Design review of a minibinder against a pyridoxamine 5'-phosphate oxidase domain protein

Target, a pyridoxamine 5'-phosphate oxidase N-terminal domain-containing protein from the Terrabacteria group: MGEFDARARFGRASVARLATVSPGGQPHLVPVVFALAQGPDADHDADPDVVYTAVDAKPKTTRRLRRLANIDANPQVSLLADHYADDWTRLWWVRADGLATIHRDGPALDTGYRLLRAKYPQYQSVPLDGPVIAIAVRRWSGWAP

Starting design, a 92-residue minibinder: SEATREGFEAMLAEVENPKDRERLSRILANAANASPEEKSEAARILRDTFVEYEPGEEPMPDSDVFRSLAALKGNDKIRAGGQALVALFVLN

In silico complex, binder last:
Amino acid sequence: MGEFDARARFGRASVARLATVSPGGQPHLVPVVFALAQGPDADHDADPDVVYTAVDAKPKTTRRLRRLANIDANPQVSLLADHYADDWTRLWWVRADGLATIHRDGPALDTGYRLLRAKYPQYQSVPLDGPVIAIAVRRWSGWAP
Amino acid sequence: SEATREGFEAMLAEVENPKDRERLSRILANAANASPEEKSEAARILRDTFVEYEPGEEPMPDSDVFRSLAALKGNDKIRAGGQALVALFVLN
């Protein structure tokens, strides 16, 4: 299984688990919906693949969800997508390891919103008005039998 | 130091409950000598002010409250106050 296959499999997944680390070292995991932006043509130098996920609307500027506080302190994150089936020959998982940045305005926010709206019709009625986490993927890992 | 004083003032300005603000002000005025109970109460007040939880989450541990403020992006004064509290309440 090549890196392209793992990347494509991840991108089609509906939910991933976002792992962040607290300032004191405690792991934190939450389920997220997300959209993958693949970098330019794979034959050349390219910007990294970027995973976008949005945070719930309208936190006060002084309040941060734990995942945001964790990313401020340590931008190293992982995302895991997987598939379980009772037929264990159909199992798989893919992990993206990368660096997260938090965006409240600007092109990364706009890109994240556009891609999330394209992937999830639910965003036609559910507001998208909170920060976007952009994760520059540094490594793809995957497994399938 | 001046950065510490300005940081503590910036933190206090965000505390909405007047009793909590007064209590935190007293703790911060003598932060170097704060008791374990005073440190825990400062963590509670700052947690209530600066941390948002999803339903069912456990409270952020006291030391992480201070460390998260010391790492805060977008408000240099509050970050400086957090750094001072890490030095005084976490690392000593």

The site centers on an arginine-rich target stretch: loop residues Thr62, Arg63, Arg64 and Leu65, then helical Arg66 and Arg67. The binder meets it with the end of helix 3 and the following loop. Binder helix 4 and the loop after it reach target Ser22 to Gly24, Arg64, Asp72 and Ala73. All structures and outcomes here are computed, and experiments might show something different.

Step 1. Glu52Trp, Glu54Trp, Leu72Tyr and Lys73Arg together are strongly disfavored by the calculation, so the starting sequence remains the working design. Among these loop residues, binder Glu54 originally forms a salt bridge with target Arg67, Glu52 and Leu72 engage target Arg64, and Lys73 meets target Asp72. The variant cannot be placed reliably. Trading acids for bulky rings beside a basic site may contribute, but no substitution is isolated.

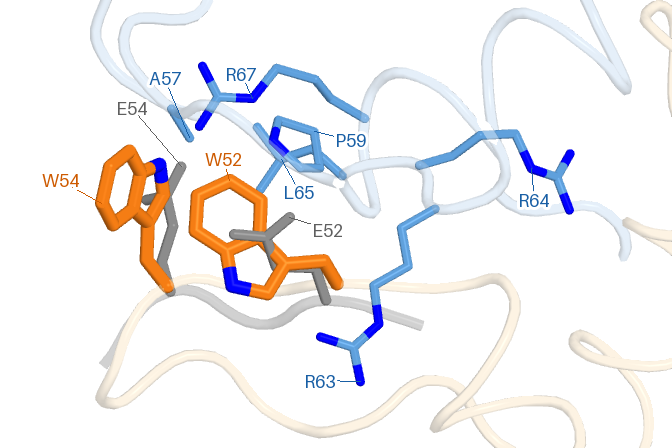
Glu52Trp and Glu54Trp near target Arg63, Arg64, Leu65 and Arg67, with old side chains gray, new ones orange and target residues blue. Only one of the repeated predictions is pictured each time, with dashes for its possible hydrogen bonds; the discussion ignores those that don't recur across predictions.

Step 2. With Glu52Tyr, Ser68Val, Ala71Arg and Leu72Phe, computed binding goes down sharply. In the working design, helix 4 residue Ser68 hydrogen-bonds through its backbone to target Arg64, and Ala71 rests against target Ala73. No dependable binding mode emerges for the variant, perhaps because larger side chains crowd this surface.

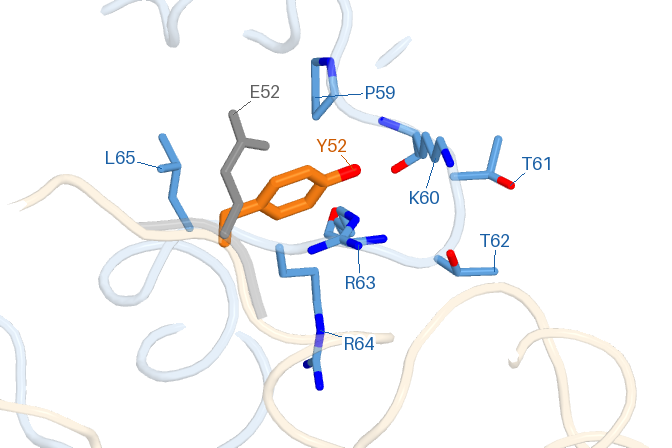
Glu52Tyr, overlaid on the earlier design's pose, with target Pro59 through Leu65.

Step 3. Leu72Trp alone is predicted to be deleterious. The binder's loop leucine lies against target Arg64. Tryptophan can in principle stack on arginine, but this variant's placement is too uncertain to show what the ring does.

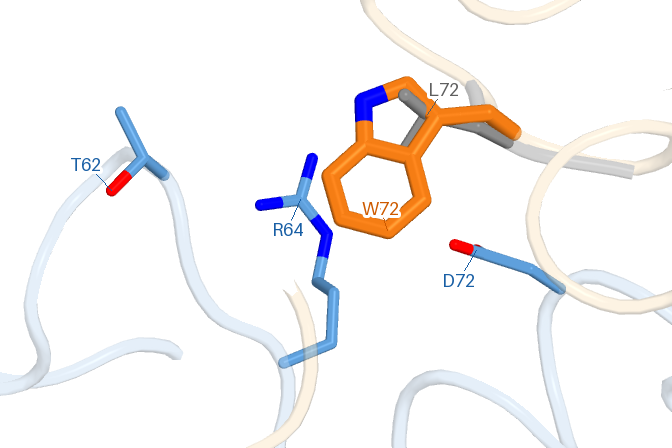
Leu72Trp with target Thr62, Arg64 and Asp72.

Step 4. Val51Phe is predicted to be neutral and is not kept. In the binder loop, valine makes a backbone hydrogen bond to target Arg63, whereas phenylalanine leans on target Arg64 and Ala69. Binder Lys73 replaces Ser68 in hydrogen-bonding to Arg64, and binder Phe50 leaves target Thr62. The gains and losses may cancel.

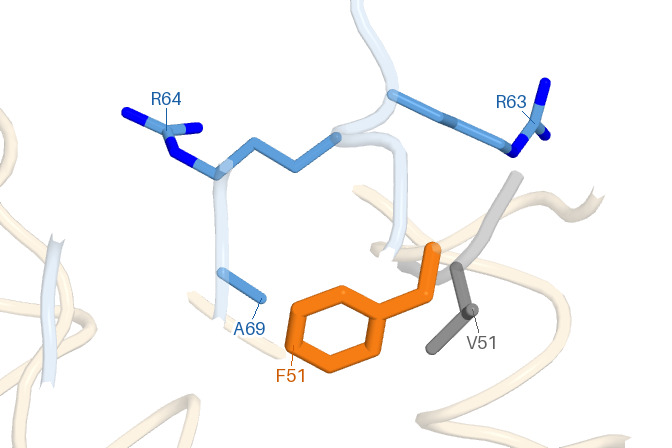
Val51Phe with target Arg63, Arg64 and Ala69.

Step 5. Leu69Asp is predicted to destabilize the complex greatly. The leucine, in binder helix 4, only grazes target Arg64, yet the variant has no reliable docked position. Aspartate is charged and a poor helix former, so it may disturb the binder's own structure.

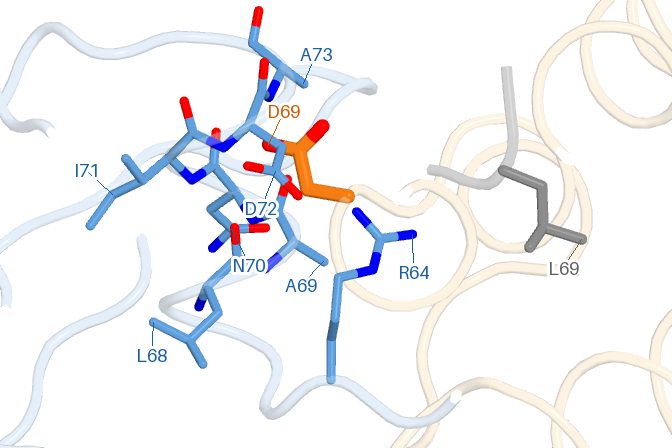
Leu69Asp, overlaid on the earlier design's pose, with target Arg64 and Leu68 through Ala73.

Step 6. Glu52Gln is favored by the calculation and enters the working design. This loop residue keeps its main-chain hydrogen bond with target Arg64 and its contact with Leu65, and now also lies against Arg63. A neutral amide of similar length may fit here better than an acid, despite the nearby positive charge.

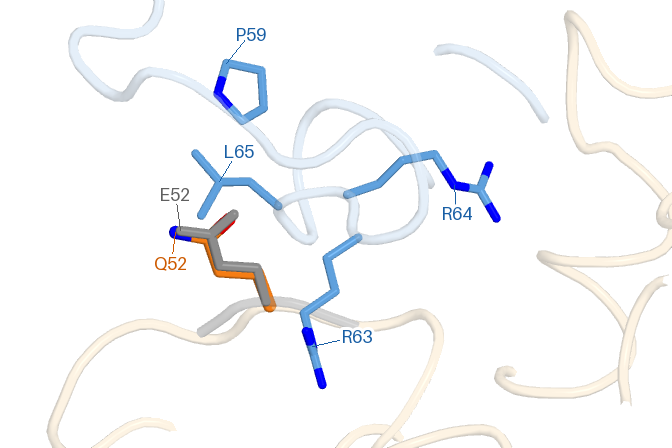
Glu52Gln with target Pro59, Arg63, Arg64 and Leu65.

Step 7. Asp48Gln, Phe50Tyr and Met60Val together lower computed binding greatly. Binder positions 48 and 50, in helix 3, keep their contacts with target Thr62 to Arg64, and loop position 60 still touches target Arg66. That arginine gains a contact with binder Tyr53 but loses its hydrogen bond to the backbone of binder Glu58. This loss or the removed negative charge could matter, but the causes cannot be separated.

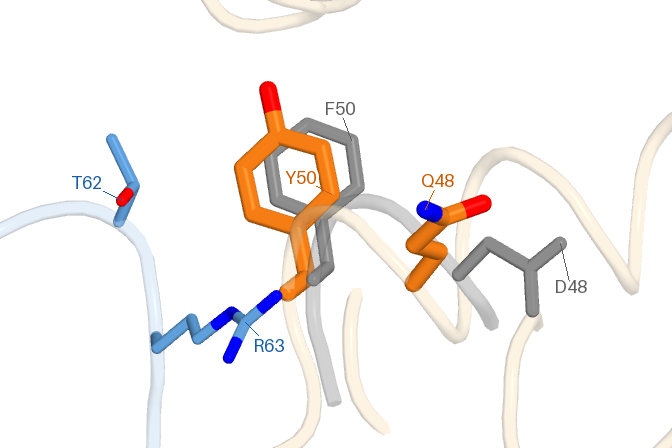
Phe50Tyr and Asp48Gln with target Thr62 and Arg63.

Step 8. Ser68Tyr is predicted to be strongly deleterious. The serine's backbone hydrogen-bonds to target Arg64, while the tyrosine variant yields no trustworthy arrangement. Limited room on this face of helix 4 would be consistent with both this result and step 2.

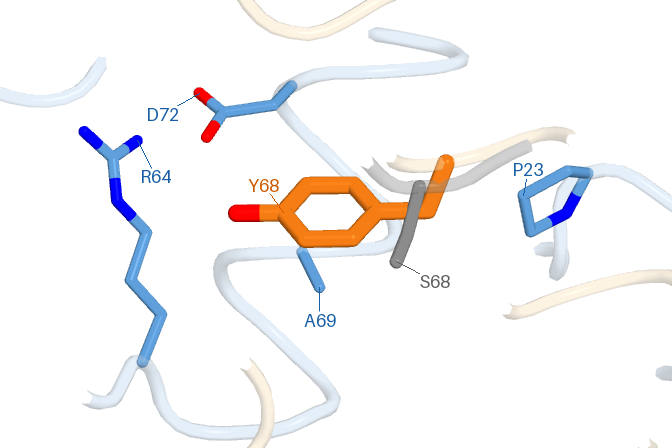
Ser68Tyr with target Pro23, Arg64, Ala69 and Asp72.

Step 9. Pro18Glu, in binder helix 2, is disfavored by the calculation. Neither residue makes a persistent target contact, so the interface does not explain the result.

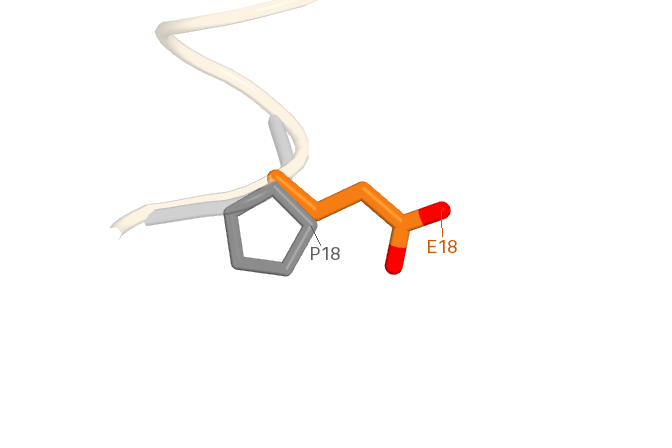
Pro18Glu, with no target residue near enough to draw.

Step 10. With Ala71Val, computed binding falls steeply. Both residues touch target Ala73, and the variant adds a contact between binder Tyr53 and target Arg66. The branched valine may fit less well against Ala73 or weaken helix 4, though the contacts alone do not show why.

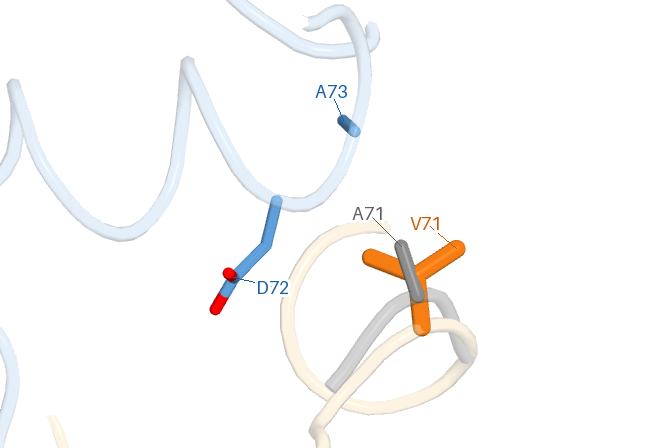
Ala71Val with target Asp72 and Ala73.

Step 11. Thr49Val, in helix 3, is predicted to destabilize the complex. Threonine brushes target Thr62 and Arg63, and valine just reaches Lys60 and Arg63. Binder Glu14 also loses contact with target Thr62, suggesting that removing the hydroxyl shifts this edge of the interface.

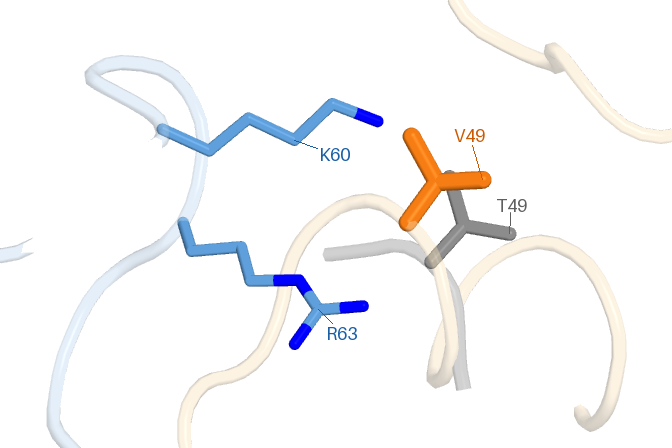
Thr49Val with target Lys60 and Arg63.

Step 12. Phe50Trp is predicted to be deleterious. Tryptophan retains the contact with target Thr62 and the main-chain pairing with Arg64, while binder Thr49 gains a backbone hydrogen bond to Thr62. These contacts leave the decline unexplained.

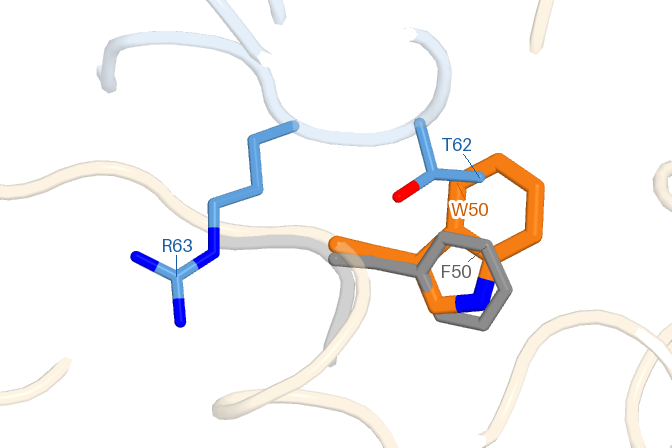
Phe50Trp with target Thr62 and Arg63.

Step 13. Val51Phe, Tyr53Arg and Leu72Trp together are predicted to stabilize the complex, and all three loop substitutions are kept. Binder Phe51 reaches target Ala69, Trp72 takes over leucine's contact with target Arg64, and position 53 has no lasting contact before or after. The shifts around binder Phe50, Ser68 and Lys73 seen in step 4 recur, and binder Glu14 also leaves target Thr62. Singly, Val51Phe is neutral and Leu72Trp deleterious in the starting design, so the gain may reflect cooperation between the rings, the new Arg53 or the Gln52 background.

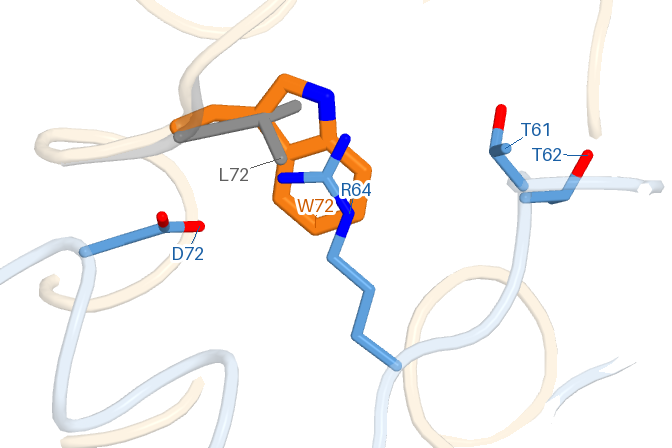
Leu72Trp with target Thr61, Thr62, Arg64 and Asp72.

Step 14. Ala87Glu leaves computed binding essentially unchanged and is not adopted. Neither side chain at this helix 5 position steadily engages the target, which fits a neutral result.

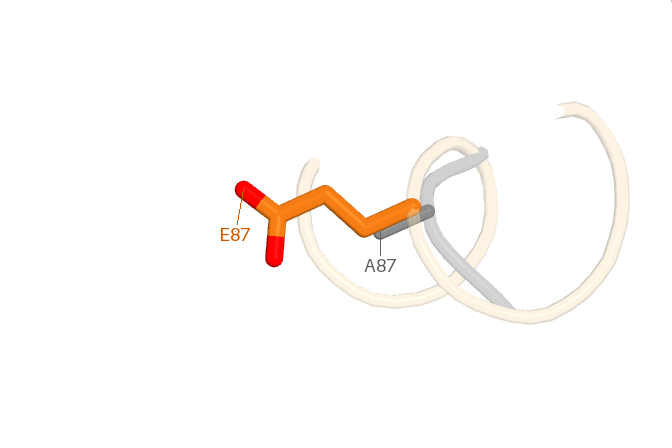
Ala87Glu, with no target residue within drawing distance.

Step 15. With Pro18Glu, Glu58Asp, Ser63Ala and Ala87Glu, computed binding goes up, and all four join the working design. The shorter Asp58 preserves the loop's backbone hydrogen bond to target Arg66, and binder Arg67 gains contact with target Gly24. The other three positions make no steady target contact before or after. Since Pro18Glu and Ala87Glu bring no benefit singly, the shorter acid or a helix-favoring Ala63 in helix 4 may contribute, but neither is tested alone.

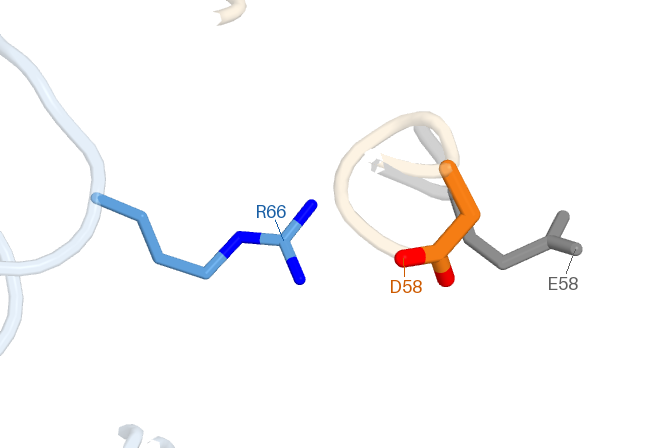
Glu58Asp with target Arg66.

Step 16. Ala13Lys, Gln52Glu, Asp58Glu and Trp72Leu are together disfavored by the calculation and are dropped. Binder Glu52 gains salt bridges to target Lys58 and Arg63, positions 58 and 72 keep their contacts, and position 13 in helix 1 remains without a steady partner. Three substitutions reverse adopted changes, and the new salt bridges apparently do not offset the combined cost.

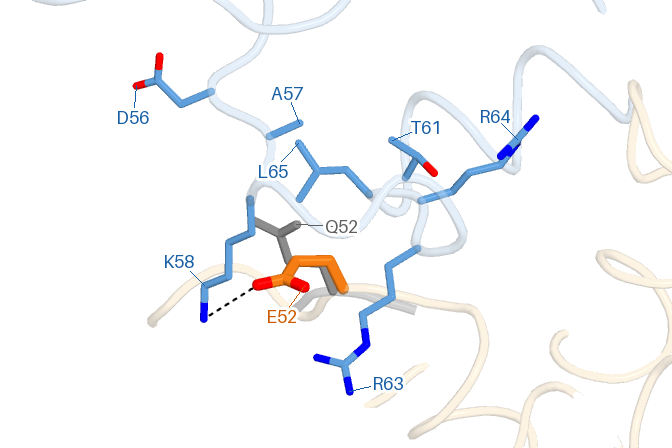
Gln52Glu with target Lys58, Arg63, Arg64 and Leu65.

The best design is that of step 15, with computed binding far above the start and a confidently predicted interface. It carries Pro18Glu, Val51Phe, Glu52Gln, Tyr53Arg, Glu58Asp, Ser63Ala, Leu72Trp and Ala87Glu.

Final design: SEATREGFEAMLAEVENEKDRERLSRILANAANASPEEKSEAARILRDTFFQREPGEDPMPDADVFRSLAAWKGNDKIRAGGQALVELFVLN

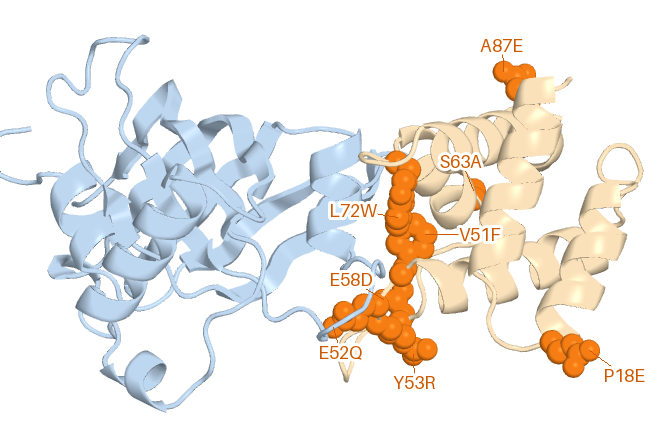
The final complex, with the target pale blue, the binder pale orange and side chains that differ from the start as orange spheres.

The predictions favor a binder that surrounds target Arg64, with main-chain hydrogen bonds from Phe50, Gln52 and Lys73 and aromatic contacts from Phe51 and Trp72. Those two rings are favored only as a set with Arg53, whereas glutamine at 52 is beneficial by itself. Acidic binder residues complete the modelled interface: Glu54 pairs with target Arg67, Glu57 with His28, and Asp64 with Ser22 and Gly24, while the Asp48 and Asp58 backbones hold target Arg63 and Arg66.

The calculations also favor keeping binder Ser68 and Ala71 small and retaining Thr49, Phe50 and Leu69. They argue against added bulk at 50, 68 or 71, against aspartate at 69, and against assuming that extra salt bridges to this basic site will improve a design.